Designing a nanobody against ribosomal protein uL30m

The target is the large ribosomal subunit protein uL30m from Mytilinidiaceae.

Target sequence: MAYFRITLMRSAIGLPAQRKGVLAALGLRKRMATVYHPVTPDVAGQIMAVKELLDVAEVETALTKAEMKDQRRPERGYVVERRAGAGLE

Starting nanobody, numbered sequentially along the chain: QVQLQESGGGLVQAGGSLRLSCAASGISISDSAMAWYRQTPGKQRERIAIIIDAGLTFYVDSVKGRFTISRDDAKNTMYLQMNSLIPEDTAVYYCNLFRYFGDDRDEFWGRGTQVTVSS

Computed backbone of the complex, before any changes:
């Protein structure tokens, strides 16, 4: 199954709440974060709504969070991995 | 009131080409993702291509390199250029439109157009 690889390339600061809501539904919280979603028209519609902020590619395999962490720069001292849903900041 | 109308299907010899069109009315495609599906008798409808814009297109492996999805938002029409056709491409081809607009989620389908590839 093919996946969209989606990276948030620009800050969402100053965007209307509707657009921030689409980014949140995609799981994109901070600049340069990357998520994977199945290639479906539903996800494509979400991408279309915020396309100007994104880099999108098709890949054959979705990386897990652990695999994505291994691909990131090794000099990071820590990464905040937990999301408790609403209220986490 | 929203209608998607496929056209351009027909009979073609293997190795040939066809260009399918999907014209939309009652809705603008400019803020929508669109897709082509196909279905052979007795099988489930298969998604073969998705277009977000000219630089963001996605294909299943069986059509990569042979089919090209495109769109012309000024004409409110999506296209599928089908090259190097083989008999296995014989199917009814459907266009699909998907749009998020605020909290609304809209999905529409065309009636389909028959493509038949003879050897």
């Amino acid at each position: 199954m093919a996946y969209f690889r989606i990276t948030l390339m620009r800050s969402a600061i100053g965007l209307p709440a509707q657009r921030k809501g689409v980014l949140a539904a995609l799981g994109l919280r901070k600049r340069m974060a990357t998520v994977y979603h199945p290639v479906t028209p539903d996800v494509a519609g979400q991408i279309m709504a915020v396309k100007e902020l994104l880099d999108v590619a098709e890949v054959e395999t979705a990386l897990t969070k652990a695999e994505m962490k291994d691909q990131r720069r090794p000099e990071r001292g820590y990464v905040v991995e937990r999301r408790a849903g609403a209220g986490l900041e | 009131q929203v209608q998607l109308q496929e056209s351009g299907g027909g009979l073609v010899q293997a190795g040939g080409s066809l260009r399918l069109s999907c014209a939309a009315s009652g809705i603008s495609i400019s803020d929508s993702a669109m897709a082509w599906y196909r279905q052979t008798p007795g099988k489930q409808r298969e998604r073969i291509a998705i277009i977000i814009d000219a630089g963001l297109t996605f294909y299943v492996d069986s059509v990569k390199g042979r089919f090209t999805i495109s769109r012309d938002d000024a004409k409110n029409t999506m296209y599928l250029q089908m090259n190097s056709l083989i008999p296995e491409d014989t199917a009814v081809y459907y266009c699909n439109l998907f749009r998020y607009f605020g909290d609304d989620r809209d999905e529409f389908w065309g009636r389909g157009t028959q493509v038949t590839v003879s050897s």

All structures and outcomes here are computed predictions, and none has been measured.

Round 1. Does the Ile50Leu substitution in the binder's CDR2 tend to improve or spoil predicted binding? Result: It seems to do neither. Leucine has the same size and oily character as isoleucine, with its branch in a different place. Neither version settles into a reliable placement on the target, so there are no contacts to compare. The starting design remains the parent, the best design so far on which the next round builds.

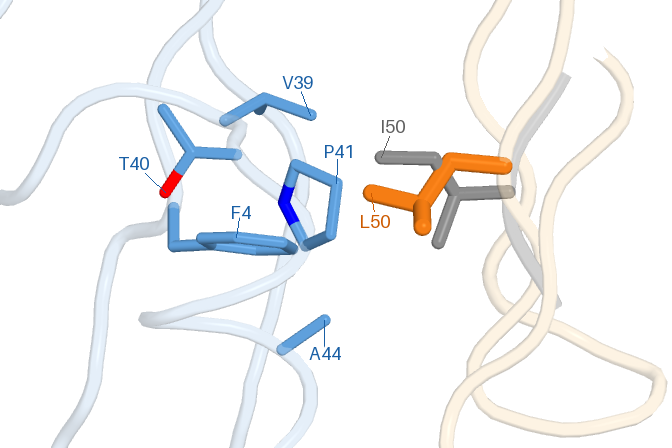
Ile50Leu near target Val39, Pro41 and Ala44, with the old side chain in gray, the new one in orange and target residues in blue. Each close-up shows one of several predicted models, with close polar atoms joined by dashes; a bond that most other predictions lack is treated as absent in the text.

Round 2. Is the Phe58Ser variant, altered in CDR2, a weaker or stronger partner for the target? Result: Stronger, the prediction suggests. The binder now has a credible docked position, which the parent lacked. Its Ser58 rests against target Val39 and Glu58 and forms a hydrogen bond with the glutamate. A small hydroxyl group plausibly suits this acidic neighbor better than a bulky, nonpolar ring. This variant becomes the parent.

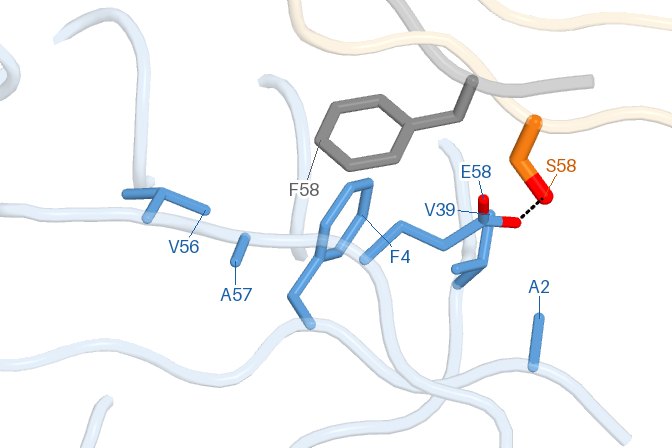
Phe58Ser beside target Val39 and Glu58.

Round 3. If the binder carried Ile50Gln and Tyr59His, both in CDR2, would its predicted binding get stronger? Result: No, it is expected to weaken greatly. In the parent, Ile50 lies against Pro41 and Ala44 of a target helix, while Tyr59 only grazes target Glu58. The variant has no dependable placement. Putting a polar amide against that nonpolar patch is the likelier cause, though the two substitutions are not separated. Both are dropped.

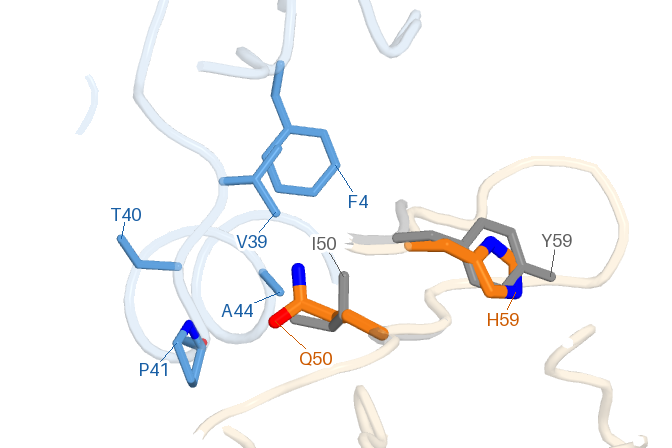
The Ile50Gln and Tyr59His variant laid onto the parent's pose, near target Val39, Pro41 and Ala44.

Round 4. True or false: Asp53Met in CDR2 with Phe98Asn in CDR3 would boost the binder's predicted affinity. Result: False; computed affinity goes down. Met53 leans on target Lys51, which the aspartate hardly reached. However, Phe98 covered target Pro41, Asp42 and Gly45, and the smaller, polar Asn98 keeps only Pro41. Losing the ring's broad surface may outweigh the added contact at position 53. The parent stays.

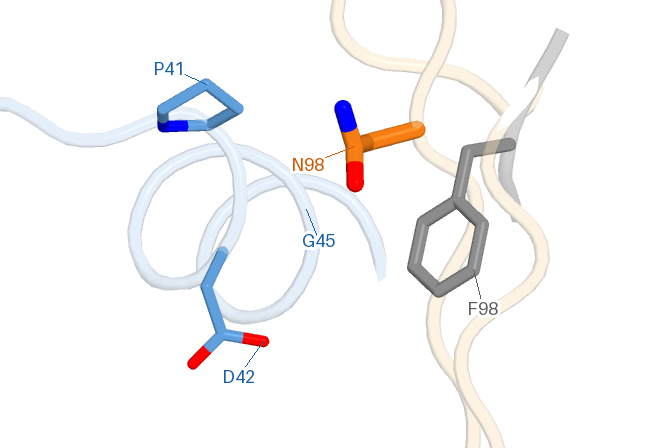
Phe98Asn with target Pro41, Asp42 and Gly45.

Round 5. Does Ser32Ala in CDR1 tend to help or harm modelled binding? Result: Apparently it does neither. Both serine and alanine just brush target Met48, so the lost hydroxyl seems to have had little to do at the interface. The binder keeps Ser32.

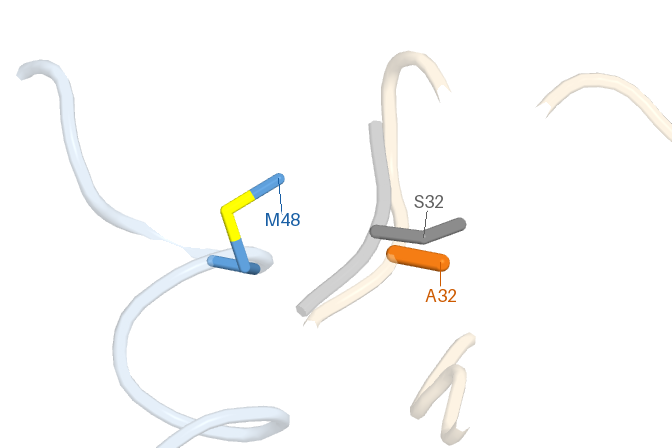
Ser32Ala near target Met48.

Round 6. Is the CDR3 variant Gly102Ser predicted to be a weaker or stronger partner? Result: Neither, it appears. Serine makes fuller contact with target Gln18, which glycine only skimmed, but this small addition is evidently too little to matter. It is not carried forward.

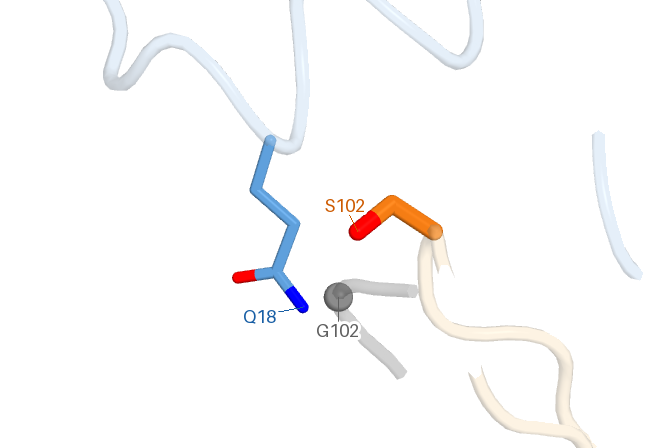
Gly102Ser next to target Gln18.

Round 7. If the binder carried Ser58Ala in CDR2, would it be expected to bind more strongly? Result: No, predicted binding weakens instead. Alanine still sits against target Val39 and Glu58, but it cannot make the hydrogen bond to the glutamate. Since only the hydroxyl is removed, the result suggests that serine contributes through that bond as well as through its small size. Ser58 stays.

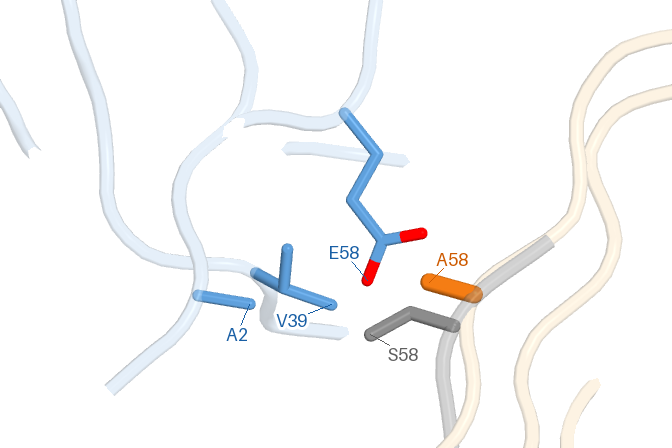
Ser58Ala with target Val39 and Glu58.

Round 8. True or false: Leu56Val in CDR2 with Tyr100Phe in CDR3 would raise computed affinity. Result: False; predicted affinity stays about level. Leu56 spans Phe4, Val56, Ala57 and Glu58 on the target's strands, and the shorter valine keeps only the first two. Phe100 retains tyrosine's contacts with target Gly45 and Gln46 but loses Val22. Meanwhile, binder Phe98 trades target Asp42 for Ala44. The lost contacts carry no evident cost, perhaps because both positions keep their hydrophobic or aromatic character. Neither substitution is kept.

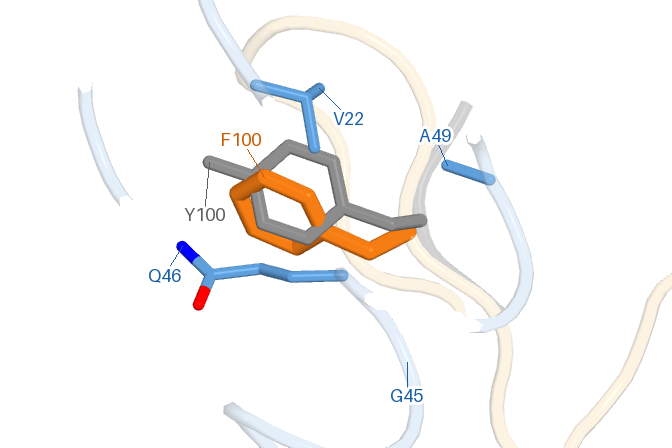
Tyr100Phe near target Val22, Gly45 and Gln46.

Round 9. Do Leu56His and Ser58Met, together in CDR2, tend to improve or spoil predicted binding? Result: They tend to spoil it. The parent's Leu56 lies on the largely nonpolar strand surface around target Phe4 and Val56, and its Ser58 bonds to target Glu58. The variant cannot be placed with confidence. Histidine brings polarity to the first site and methionine removes the hydroxyl from the second, so either could be responsible. The parent is unchanged.

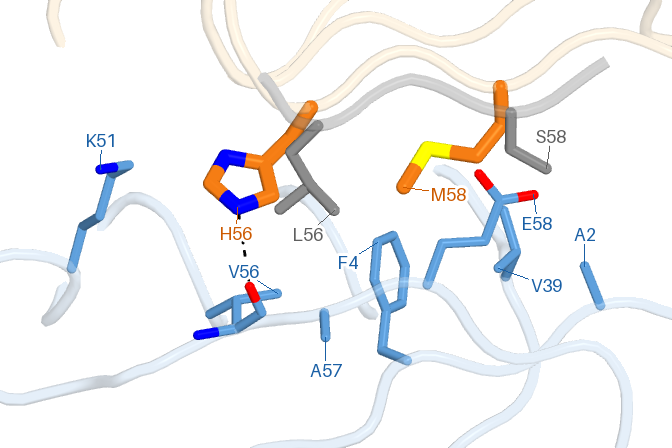
Leu56His and Ser58Met with target Phe4, Val39, Val56 and Glu58.

Round 10. Is the variant with Ile50Ser in CDR2 and Tyr100Gln in CDR3 a weaker or stronger partner? Result: Much weaker, by prediction. In the parent, Ile50 meets target Pro41 and Ala44, and the Tyr100 ring lies over target Val22, Gly45 and Gln46. With smaller, polar residues at both positions, no convincing complex emerges. Lost hydrophobic surface is a reasonable explanation, though the blame cannot be divided. Both substitutions are discarded.

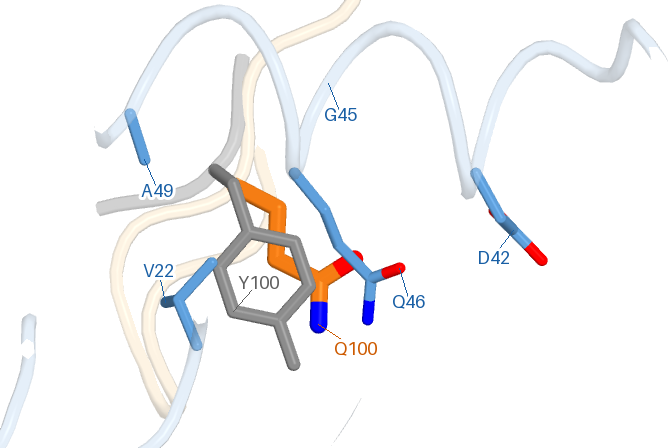
Tyr100Gln near target Val22, Gly45 and Gln46.

Round 11. If the binder carried Gly55Lys in CDR2, would modelled binding get stronger? Result: No, it is expected to stay about the same. Neither residue makes lasting contact with the target, so the long, charged side chain seems to be tolerated without finding a partner. Gly55 is retained.

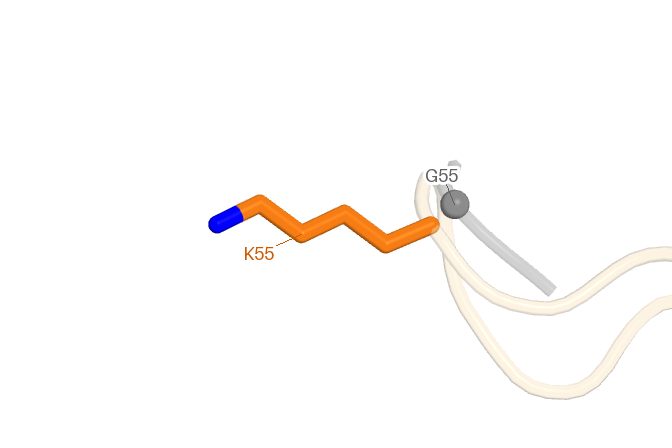
Gly55Lys, with no target residue close enough to be drawn.

Round 12. True or false: Ile50Asp in CDR2 with Phe98Tyr in CDR3 would boost predicted affinity. Result: False; computed affinity falls sharply. The parent's Ile50 and Phe98 both press on target Pro41, with Ile50 also reaching Ala44 and Phe98 reaching Asp42 and Gly45. The variant loses any reliable docking. Burying a charge at position 50 would be costly, and this fits the other polar replacements there. Each came with a second substitution, however, and the new hydroxyl at position 98 may also contribute. The parent stands.

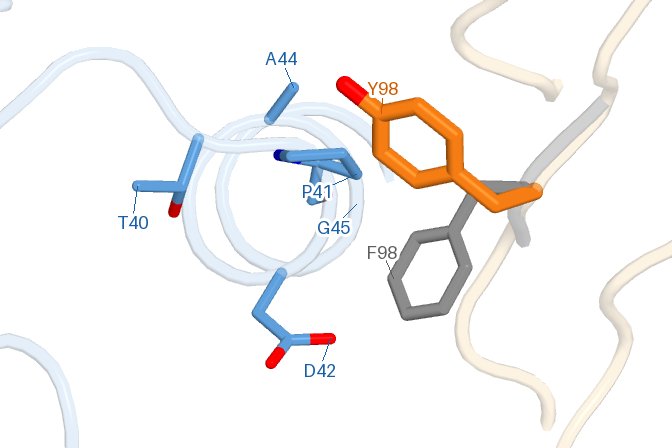
Phe98Tyr in the variant laid onto the parent's pose, near target Pro41, Asp42 and Gly45.

Round 13. Does pairing Ser58Phe in CDR2 with Phe98Leu in CDR3 tend to improve or spoil modelled binding? Result: It tends to spoil it. The restored Phe58 touches target Val39 but gives up both the packing and the hydrogen bond with target Glu58. Leu98 keeps target Pro41 and Asp42 but loses Gly45. Binder Tyr100 gains a hydrogen bond to target Asp42, which apparently does not compensate. The outcome agrees with the earlier preference for serine at position 58, although leucine may share the cost. Neither is adopted.

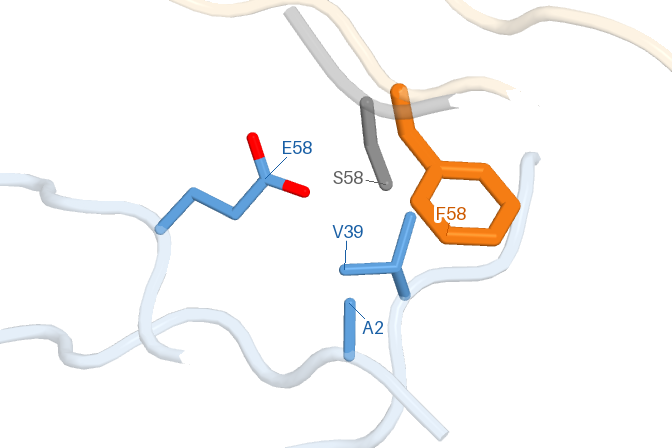
Ser58Phe beside target Val39 and Glu58.

Round 14. Is the CDR3 variant Asp103Met expected to be a weaker or stronger partner? Result: Apparently neither. The aspartate makes only glancing contact with target Gln18, and methionine has no consistent contact at all. This position seems peripheral, and Asp103 stays.

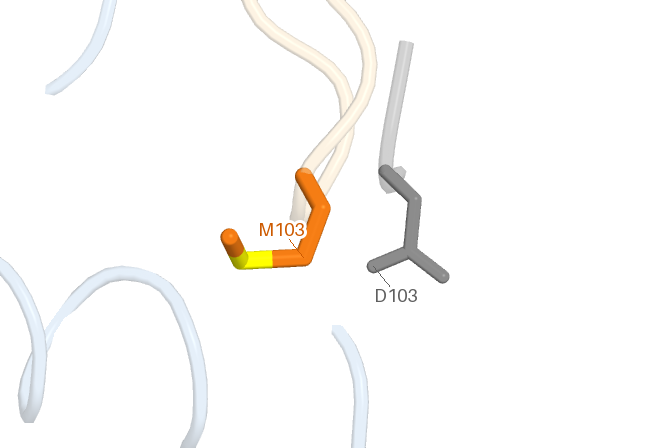
Asp103Met, with no target residue near enough to be shown.

Round 15. If the binder carried Ala33Val in CDR1, would its predicted binding get stronger? Result: Yes, it is expected to strengthen. Alanine reaches only target Ala44, whereas valine also meets Met48, one helical turn along. Its extra methyl groups probably fill space against this nonpolar face of the helix. The variant becomes the parent.

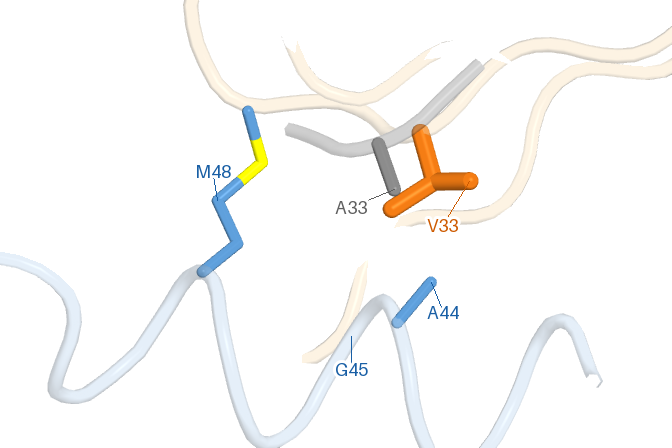
Ala33Val with target Ala44, Gly45 and Met48.

Round 16. True or false: Asp53Tyr in CDR2 with Gly102Glu in CDR3 would raise computed affinity. Result: True, predicted affinity goes up. In the current parent, Asp53 forms a salt bridge with target Lys51, and Tyr53 replaces it with packing against that lysine. Glu102 reaches target Gln18, where glycine had no stable contact, while binder Ile52 loses touch with target Ile47. A ring lying along a lysine's hydrocarbon chain can rival an exposed salt bridge, but the gain cannot be assigned to either substitution. Both are carried forward.

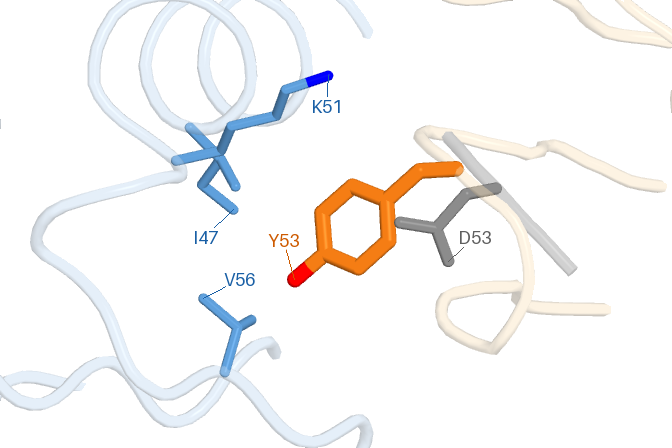
Asp53Tyr near target Ile47, Lys51 and Val56.

Round 17. Do Thr57Lys in CDR2 and Glu102Ile in CDR3 tend to improve or spoil predicted binding? Result: They tend to improve it. Lys57, like the threonine before it, only brushes target Glu58. Position 102 shifts from target Gln18 to Gly21 and Val22, a nonpolar stretch of helix well suited to isoleucine. Elsewhere, binder Leu56 gains contact with target Ile47, and binder Tyr100 forms a hydrogen bond to target Gln46. The contacts point toward Ile102, though its effect is not isolated. Both substitutions are kept.

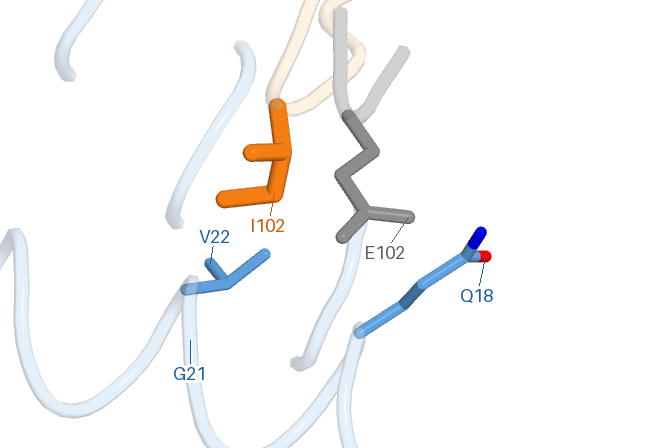
Glu102Ile with target Gln18, Gly21 and Val22.

The round 17 variant is the best design overall. It differs from the start by Ala33Val, Asp53Tyr, Thr57Lys, Phe58Ser and Gly102Ile, and is predicted to bind far better, with a confidently modelled interface.

Final sequence: QVQLQESGGGLVQAGGSLRLSCAASGISISDSVMAWYRQTPGKQRERIAIIIYAGLKSYVDSVKGRFTISRDDAKNTMYLQMNSLIPEDTAVYYCNLFRYFIDDRDEFWGRGTQVTVSS

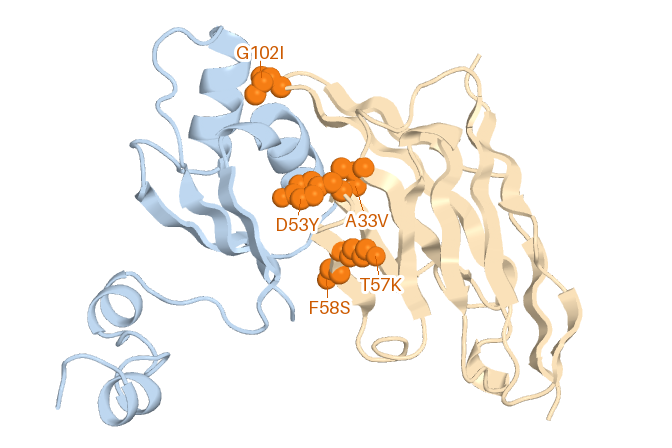
The whole final complex, with the target in pale blue, the binder in pale orange and side chains that differ from the start as orange spheres.

What does this target want from a binder? The predictions favor hydrophobic and aromatic side chains across its helices and neighboring strands. In the final model, binder Val33 meets target Ala44, Ile52 meets Phe4, Ala44 and Met48, and Leu56 covers Phe4, Ile47, Val56 and Ala57. The binder's rings add to this surface: Tyr53 lies on target Lys51, Phe98 on Pro41 and Asp42, and Tyr100 on Gly45 and Gln46, with a hydrogen bond to the latter. Binder Ile102 extends the contact to target Gly21 and Val22.

The predictions also favor well-placed polar groups. The clearest case is a small hydroxyl at binder position 58, bonded to target Glu58. In contacts that no round tests, binder Arg105 forms a salt bridge with target Asp42, framework Lys64 forms another with target Glu60, and framework Arg47 bonds to the backbone of target Val39.

The predictions argue against replacing binder Ser58 with a nonpolar residue. They also disfavor polar or charged residues at binder position 50, polar ones at 56, and losing the ring at 98 or 100, though all of that evidence comes from paired substitutions. The changes tried at binder positions 32, 55 and 103, which have little or no target contact, make no clear difference.